User: A tyrosine sits amid the site this antibody Fv addresses on a bacterial VOC family protein. How do swaps in the binder change the fit?

Target: MIEPIGIYHIGIPVDDLDRAEGFYTKVLGMKVAARIGESGARLVRLKCGDADVVLFQRPRPLRRNTLQEDGIAHQAFEVAPETFDEAVAFLKSQGYYHEGPVVRPSGRAVYFFDSEGNYQQLHASQ

Starting binder: VH: EVQLVESGGGLVQPGGSLKLSCAASGFTFRSNHMNWVRQAPGKGLEWVARILSKSFNYDTYYADSVKDRFTISRDDSKNTAYLQMNNLKTEDTAVYYCARINVIYGFVEDYWGQGTLVTVSS VL: QTVVTQEPSLTVSPGGTVTLTCGSSTGAVTGSNPVNWVQQKPGQAPRGLIGSTDNRLSGTPARFSGSLLGGKAALTLSGVQPEDEAEYYCLLVYSNHRVFGGGTKLTVL

Structure prediction before any mutation:
């Protein structure tokens, strides 16, 4: 049996790496750990808690239509419960499209898109 | 196949009211957001109202031009969306479309009905 | 109050390439506010073409592509066919409202 002990990183494809780095650092508050590669093969590694977020440039984001029964592939970033309302207010202040906040069994959630159109979630555990 | 059928349009005098219906079939209605969009004769498209799915508490949103006069609602047990239009004005004359908002493609109006004509005239 | 701007009309020859643009009065268009593209042929109901800036919907021909270009959304038609003659609307999606552009009338000659 394979027994993972955590997520090392997640990879997020982006169309414009500089625009995406700006979003993930200035909007989501992540810090750059490394910039790797050359033209046509660049990526940016960001710190997010115990895991990394890796932004890598490609012509278009990978997207799968999974319908209501299939869902949309996305990531959920954990935020401290006491900061969740401020995060929602920030999305509103920037004019970003979002849905929620809503209450789920796991806590509170709000859904939005990054600068590249990738579907994302902020989650605050109960 | 996905189908949306609007009904309830007609001729009404200024200040009057109408309730439009949008009967949906061929998809899981309760999981989709719904839109009303209108088109005045010879003009472009104008967004009117949106209602979210149950998962988002049925939240509603309105264009400024119709706010406080129009009410969007839905009945998931009947697979139907509604637009209650009160205090109608001549500038509300348009073909009214309902459209499904597919959350999978980033909230796109993927399927549209054929529309129902509302004429507000003295 | 957000204004969404499109070219009022464009003309293209069959087999040609044309790019329609969609700009916002509030600043550069990014993926954080998804852009949808809707086609309407004369006397017909609208239909969706592209969601979330670049995702072709089911039934949208491969000659249609969406992108972000110079701070605007763009719809590019490569190898235009006579049946592509229509009005094309972009739609910017915000948290509490949706804003259509004025539409681009595409003539295929």
């Amino acid at each position: 049996m394979i027994e993972p002990i955590g997520i090392y990183h997640i990879g997020i494809p982006v169309d414009d790496l500089d625009r995406a780095e700006g979003f993930y650092t200035k909007v989501l508050g992540m810090k750059v750990a490394a910039r790797i590669g050359e033209s046509g093969a660049r990526l940016v590694r960001l710190k997010c808690g115990d895991a990394d977020v890796v932004l890598f440039q490609r012509p278009r984001p990978l997207r799968r239509n999974t319908l209501q029964e299939d869902g949309i592939a996305h990531q959920a970033f954990e935020v401290a419960p006491e900061t969740f309302d401020e995060a929602v207010a920030f999305l509103k202040s920037q004019g970003y499209y979002h849905e929620g906040p809503v209450v789920r069994p796991s806590g509170r959630a709000v859904y939005f898109f990054d600068s590249e159109g990738n579907y994302q979630q902020l989650h605050a555990s109960q | 196949e996905v189908q949306l059928v609007e009904s309830g349009g007609g001729l009404v005098q200024p200040g009057g009211s109408l309730k439009l219906s949008c009967a949906a079939s061929g998809f899981t209605f309760r999981s989709n957001h719904m839109n009303w969009v209108r088109q005045a004769p010879g003009k472009g498209l104008e967004w009117v109202a949106r209602i979210l799915s149950k998962s988002f508490n049925y939240d509603t949103y309105y264009a400024d031009s119709v706010k406080d006069r129009f009410t969007i609602s839905r009945d998931d047990s009947k697979n139907t969306a509604y637009l209650q239009m009160n205090n109608l004005k001549t500038e509300d004359t348009a073909v009214y479309y309902c459209a499904r908002i597919n959350v999978i493609y980033g909230f796109v109006e993927d399927y549209w009905g054929q529309g129902t004509l509302v004429t507000v005239s003295s | 109050q957000t204004v969404v701007t499109q070219e009022p009309s464009l003309t293209v020859s069959p087999g040609g390439t044309v790019t329609l643009t969609c700009g916002s009065s509030t600043g550069a268009v990014t993926g954080s506010n998804p852009v949808n593209w809707v086609q309407q042929k004369p006397g017909q109901a609208p239909r969706g073409l592209i969601g979330s800036t670049d995702n072709r919907l089911s039934g949208t021909p491969a000659r249609f592509s969406g992108s972000l270009l110079g701070g605007k959304a763009a719809l590019t038609l490569s190898g235009v066919q006579p049946e592509d003659e229509a009005e094309y609307y972009c739609l910017l999606v915000y948290s509490n409202h949706r804003v259509f552009g004025g539409g681009t009338k595409l003539t295929v000659l």

Expert: Every structure and binding effect here is predicted, not measured. Numbering runs sequentially along each chain. That tyrosine, target Tyr97, initially meets heavy Arg50, heavy Phe107 and light Val93.

User: With heavy S55G, does the binder become less sticky toward the target?

Expert: No, it is predicted to be about equally sticky. This CDR-H2 position hydrogen-bonds to target Arg104 through its backbone, which glycine also supplies.

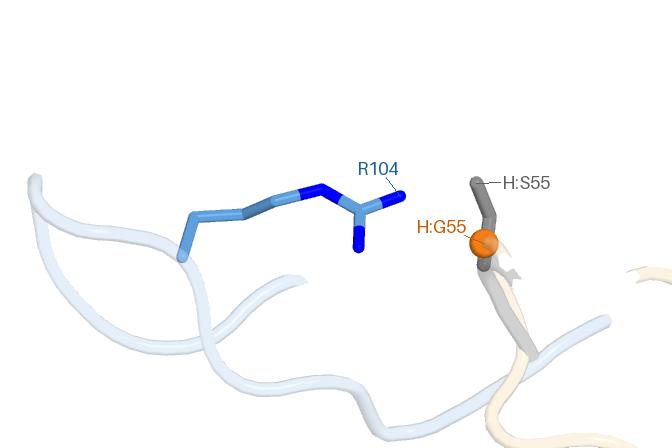
Heavy S55G beside target Arg104, with the old side chain gray, the new orange and the target blue. Dashes in these pictures mark polar contacts in a single prediction; only those that persist from model to model count as bonds in the text.

User: Would light S32K with light N33Y be a gain or a loss?

Expert: Neither, as modelled. In CDR-L1, Ser32 bonds to the backbone of target Phe113, Asp114 and Ser115, while Lys32 bonds to Gln94 and Tyr97 instead. Light Tyr33 loses asparagine's bond to target Gly95. Light Gly31 also releases target Ser115, but light Ser95 gains bonds to target His98, so the changes may cancel.

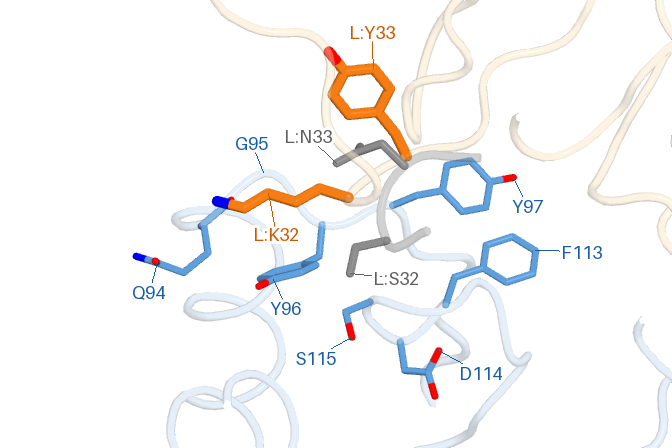
Light S32K and N33Y with target Gln94 to Tyr97 and Phe113 to Ser115.

User: With heavy S55H, is binding tightened or loosened?

Expert: Seemingly neither, in the prediction. Histidine rests against target Arg104 and hydrogen-bonds to it, replacing serine's backbone bond without evident benefit.

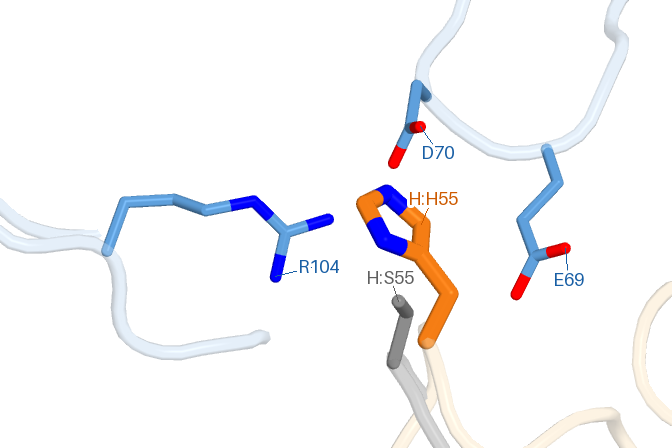
Heavy S55H with target Glu69, Asp70 and Arg104.

User: Does heavy I104L make the binder less sticky?

Expert: No, computed binding stays about level. Isoleucine in CDR-H3 lies against target Thr66 and Leu67, whereas leucine only grazes them and Gln68. That packing apparently contributes little.

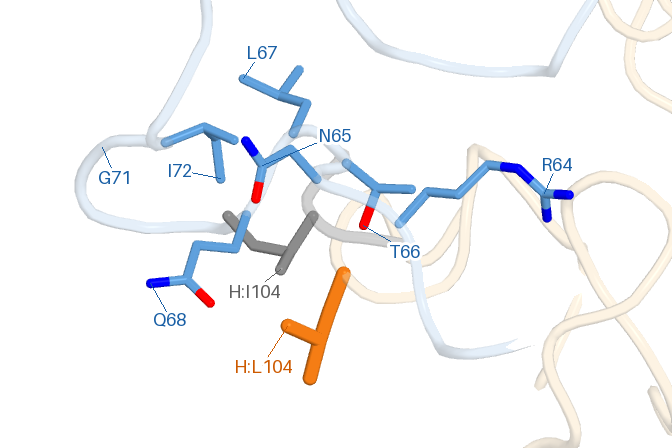
Heavy I104L with target residues including Thr66, Leu67 and Gln68.

User: Would light S32G with light P34A be a gain or a loss?

Expert: A large predicted loss, so the start remains the running best. Light Ser32 normally touches target Tyr96 and bonds to the backbone from Phe113 to Ser115, while light Pro34 leans on target Phe113. The variant cannot be placed reliably, leaving its contacts unknown. Adding glycine and removing proline may slacken CDR-L1, but neither swap can be blamed alone.

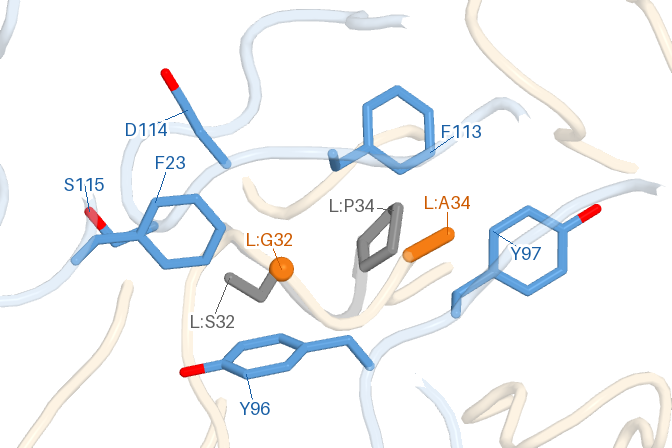
Light S32G and P34A with target residues including Tyr96, Phe113, Asp114 and Ser115.

User: With light V93G, is binding tightened or loosened?

Expert: Tightened, by the look of the prediction, and this becomes the running best. Valine in CDR-L3 presses on target Tyr97, which glycine hardly reaches. Heavy Arg50 now settles against that ring, and light Ser95 gains a backbone bond to target Gly95. Removing bulk may let the neighbors seat better.

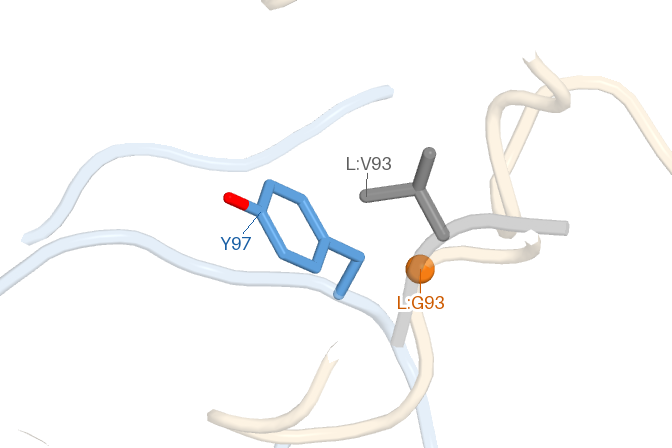
Light V93G beside target Tyr97.

User: With heavy V103F added, does the binder become less sticky?

Expert: No, about equally sticky, as modelled. This CDR-H3 valine contacts target Leu67, while phenylalanine merely brushes Ile72, so the larger ring seems to find no snug hydrophobic seat.

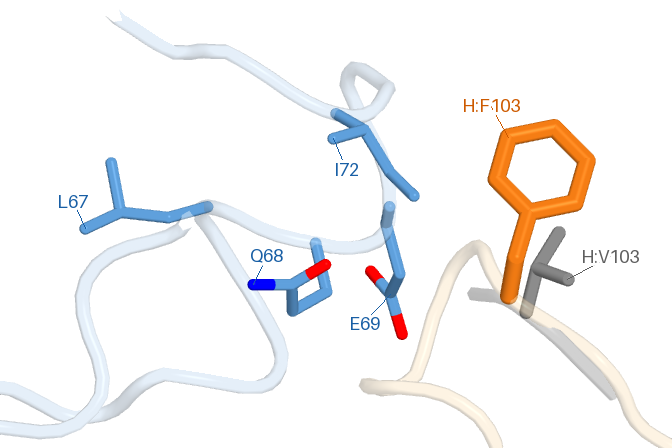
Heavy V103F with target Leu67, Gln68, Glu69 and Ile72.

User: Would light S32A be a gain or a loss?

Expert: A predicted gain, joining light V93G in the running best. Alanine keeps the contact with target Tyr96 and the backbone-to-backbone bond with Asp114, but drops serine's other hydrogen bonds. The contacts alone don't explain the gain. Perhaps those bonds fail to repay the cost of taking a hydroxyl out of water.

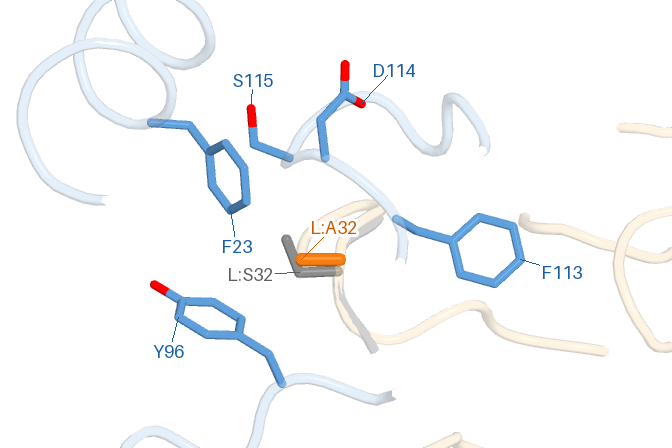
Light S32A with target Phe23, Tyr96, Phe113, Asp114 and Ser115.

User: With light G93I and light Y94N, is binding tightened or loosened?

Expert: Loosened, the prediction suggests, so neither is kept. Isoleucine restores bulk against target Tyr97, and asparagine only skims target Gly95, where light Tyr94 rests. Light Ser95 gains contact with that glycine but loses its backbone bond to target His98. Crowding at light position 93 is plausible, though either swap could be responsible.

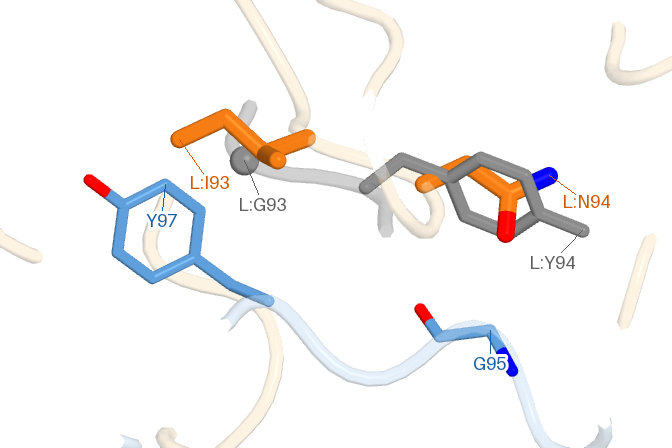
Light G93I and Y94N with target Gly95 and Tyr97.

User: Is the light N55V variant less sticky?

Expert: No, expected binding is about the same. Asparagine and valine at this CDR-L2 position both just graze target Arg64, probably too lightly for polarity to matter.

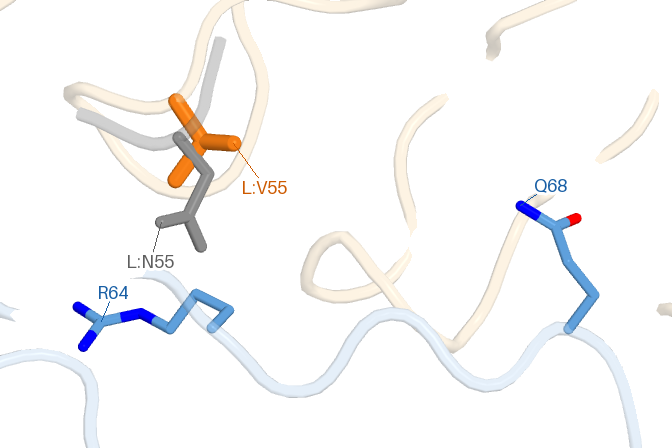
Light N55V with target Arg64 and Gln68.

User: Would heavy I104M be a gain or a loss?

Expert: Neither one, as computed. In the running best, isoleucine only brushes target Gln68, and flexible methionine makes similarly faint contact with Thr66 and Leu67.

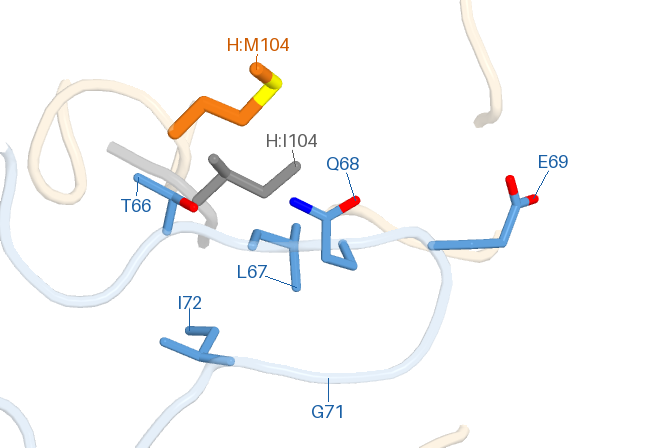
Heavy I104M with target residues including Thr66, Leu67 and Gln68.

User: With light N55W, is binding tightened or loosened?

Expert: Seemingly neither, as modelled. Tryptophan trades a glancing touch on target Arg64 for fuller contact with Arg63. Aromatic rings can lie favorably against arginine, but this one earns no place in the running best.

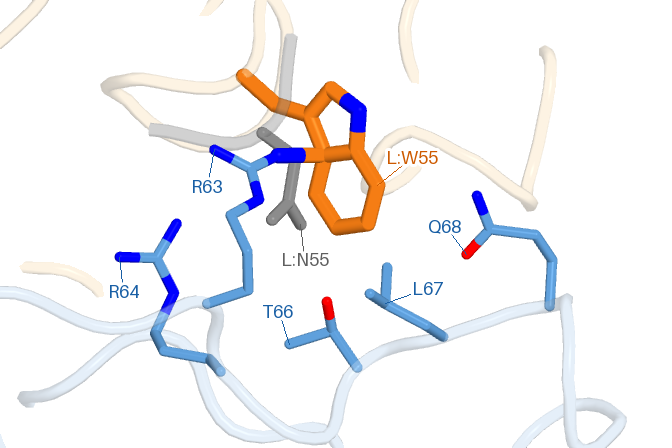
Light N55W with target residues including Arg63 and Arg64.

User: With heavy I104P and heavy V108R, does the binder become less sticky?

Expert: No, it is predicted to become far stickier, and both swaps enter the running best. Where isoleucine skims target Gln68, proline nestles against the hydrophobic Ile72 and Phe113. Contacts shift along CDR-H3: heavy Val103 gains target Tyr97 and Phe113, heavy Tyr105 gains target Arg64, and heavy Phe107 leaves target Glu99, Phe113 and Tyr119.

Proline's constrained backbone may favor this arrangement. Heavy position 108 has no lasting target contact as valine or arginine, but it could influence loop shape, so the credit belongs to the pair.

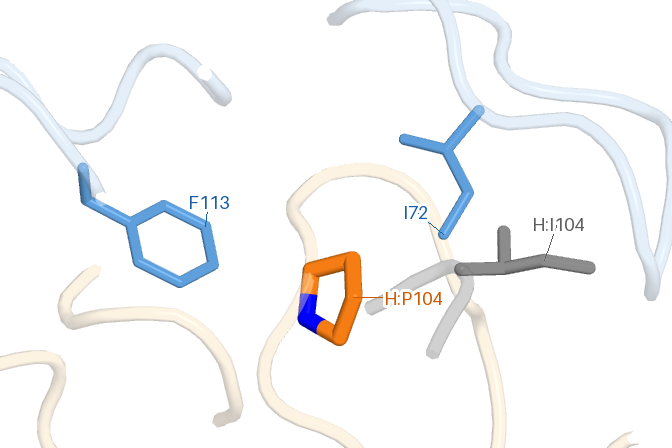
Heavy I104P with target Ile72 and Phe113, the old binder laid onto the new pose.

User: Would heavy S31P with light G93R be a gain or a loss?

Expert: A predicted loss, so neither is kept. Heavy position 31, in CDR-H1, makes no consistent contact either way. Arginine lies against target Tyr97, which glycine scarcely meets, and the binder shifts. Heavy Arg50 loses its hold on that tyrosine, and heavy Ser55 loses its bond to target Arg104. New contacts from heavy Phe56 to target Gly100, and heavy Phe107 to target Glu99 and Tyr111, apparently don't compensate. Bulk at light position 93 is again suspect, though not isolated.

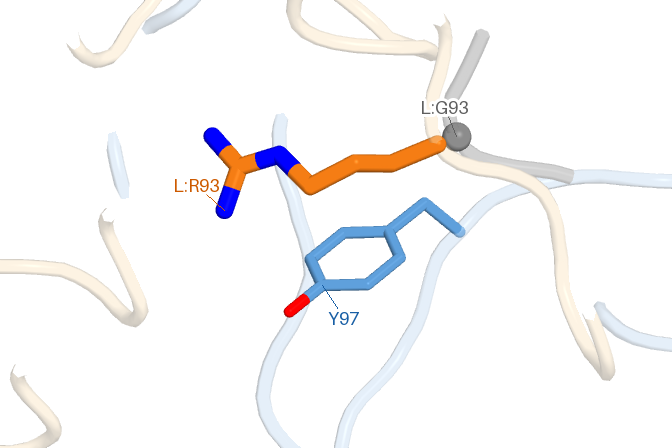
Light G93R beside target Tyr97.

User: Which design comes out best overall?

Expert: The one carrying light V93G, light S32A, heavy I104P and heavy V108R, which is predicted to bind far better than the start.

Final binder: VH: EVQLVESGGGLVQPGGSLKLSCAASGFTFRSNHMNWVRQAPGKGLEWVARILSKSFNYDTYYADSVKDRFTISRDDSKNTAYLQMNNLKTEDTAVYYCARINVPYGFREDYWGQGTLVTVSS VL: QTVVTQEPSLTVSPGGTVTLTCGSSTGAVTGANPVNWVQQKPGQAPRGLIGSTDNRLSGTPARFSGSLLGGKAALTLSGVQPEDEAEYYCLLGYSNHRVFGGGTKLTVL

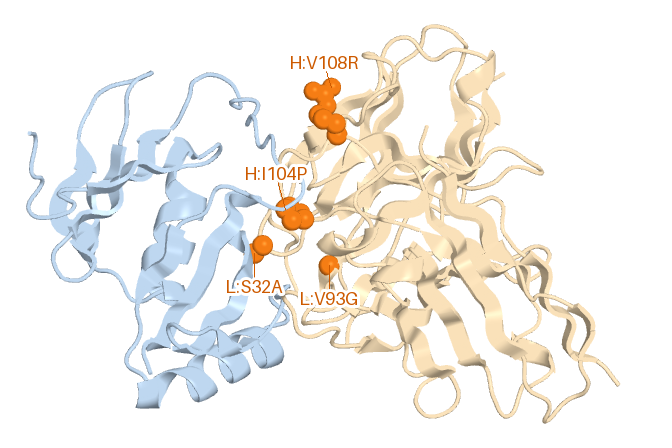
The final complex, with the target pale blue, the binder pale orange and side chains that differ from the start as orange spheres.

User: What does this target want from a binder?

Expert: The predictions favor compact nonpolar side chains around target Ile72, Tyr97 and Phe113, supplied by light Pro34, heavy Val103 and heavy Pro104, the last accompanied by heavy Arg108. They favor alanine at light 32 against target Tyr96, and glycine at light 93, seemingly leaving room for heavy Arg50 on target Tyr97.

Around that core, heavy Arg50 and His33 make polar contacts with target Glu99, aromatic heavy Phe56 covers target Val102 and Tyr111, and the light loops hydrogen-bond to the target's backbone.

The swaps tried at heavy 55 and light 55 change little. The predictions argue against bulk at light 93, and against combining glycine at light 32 with alanine at light 34.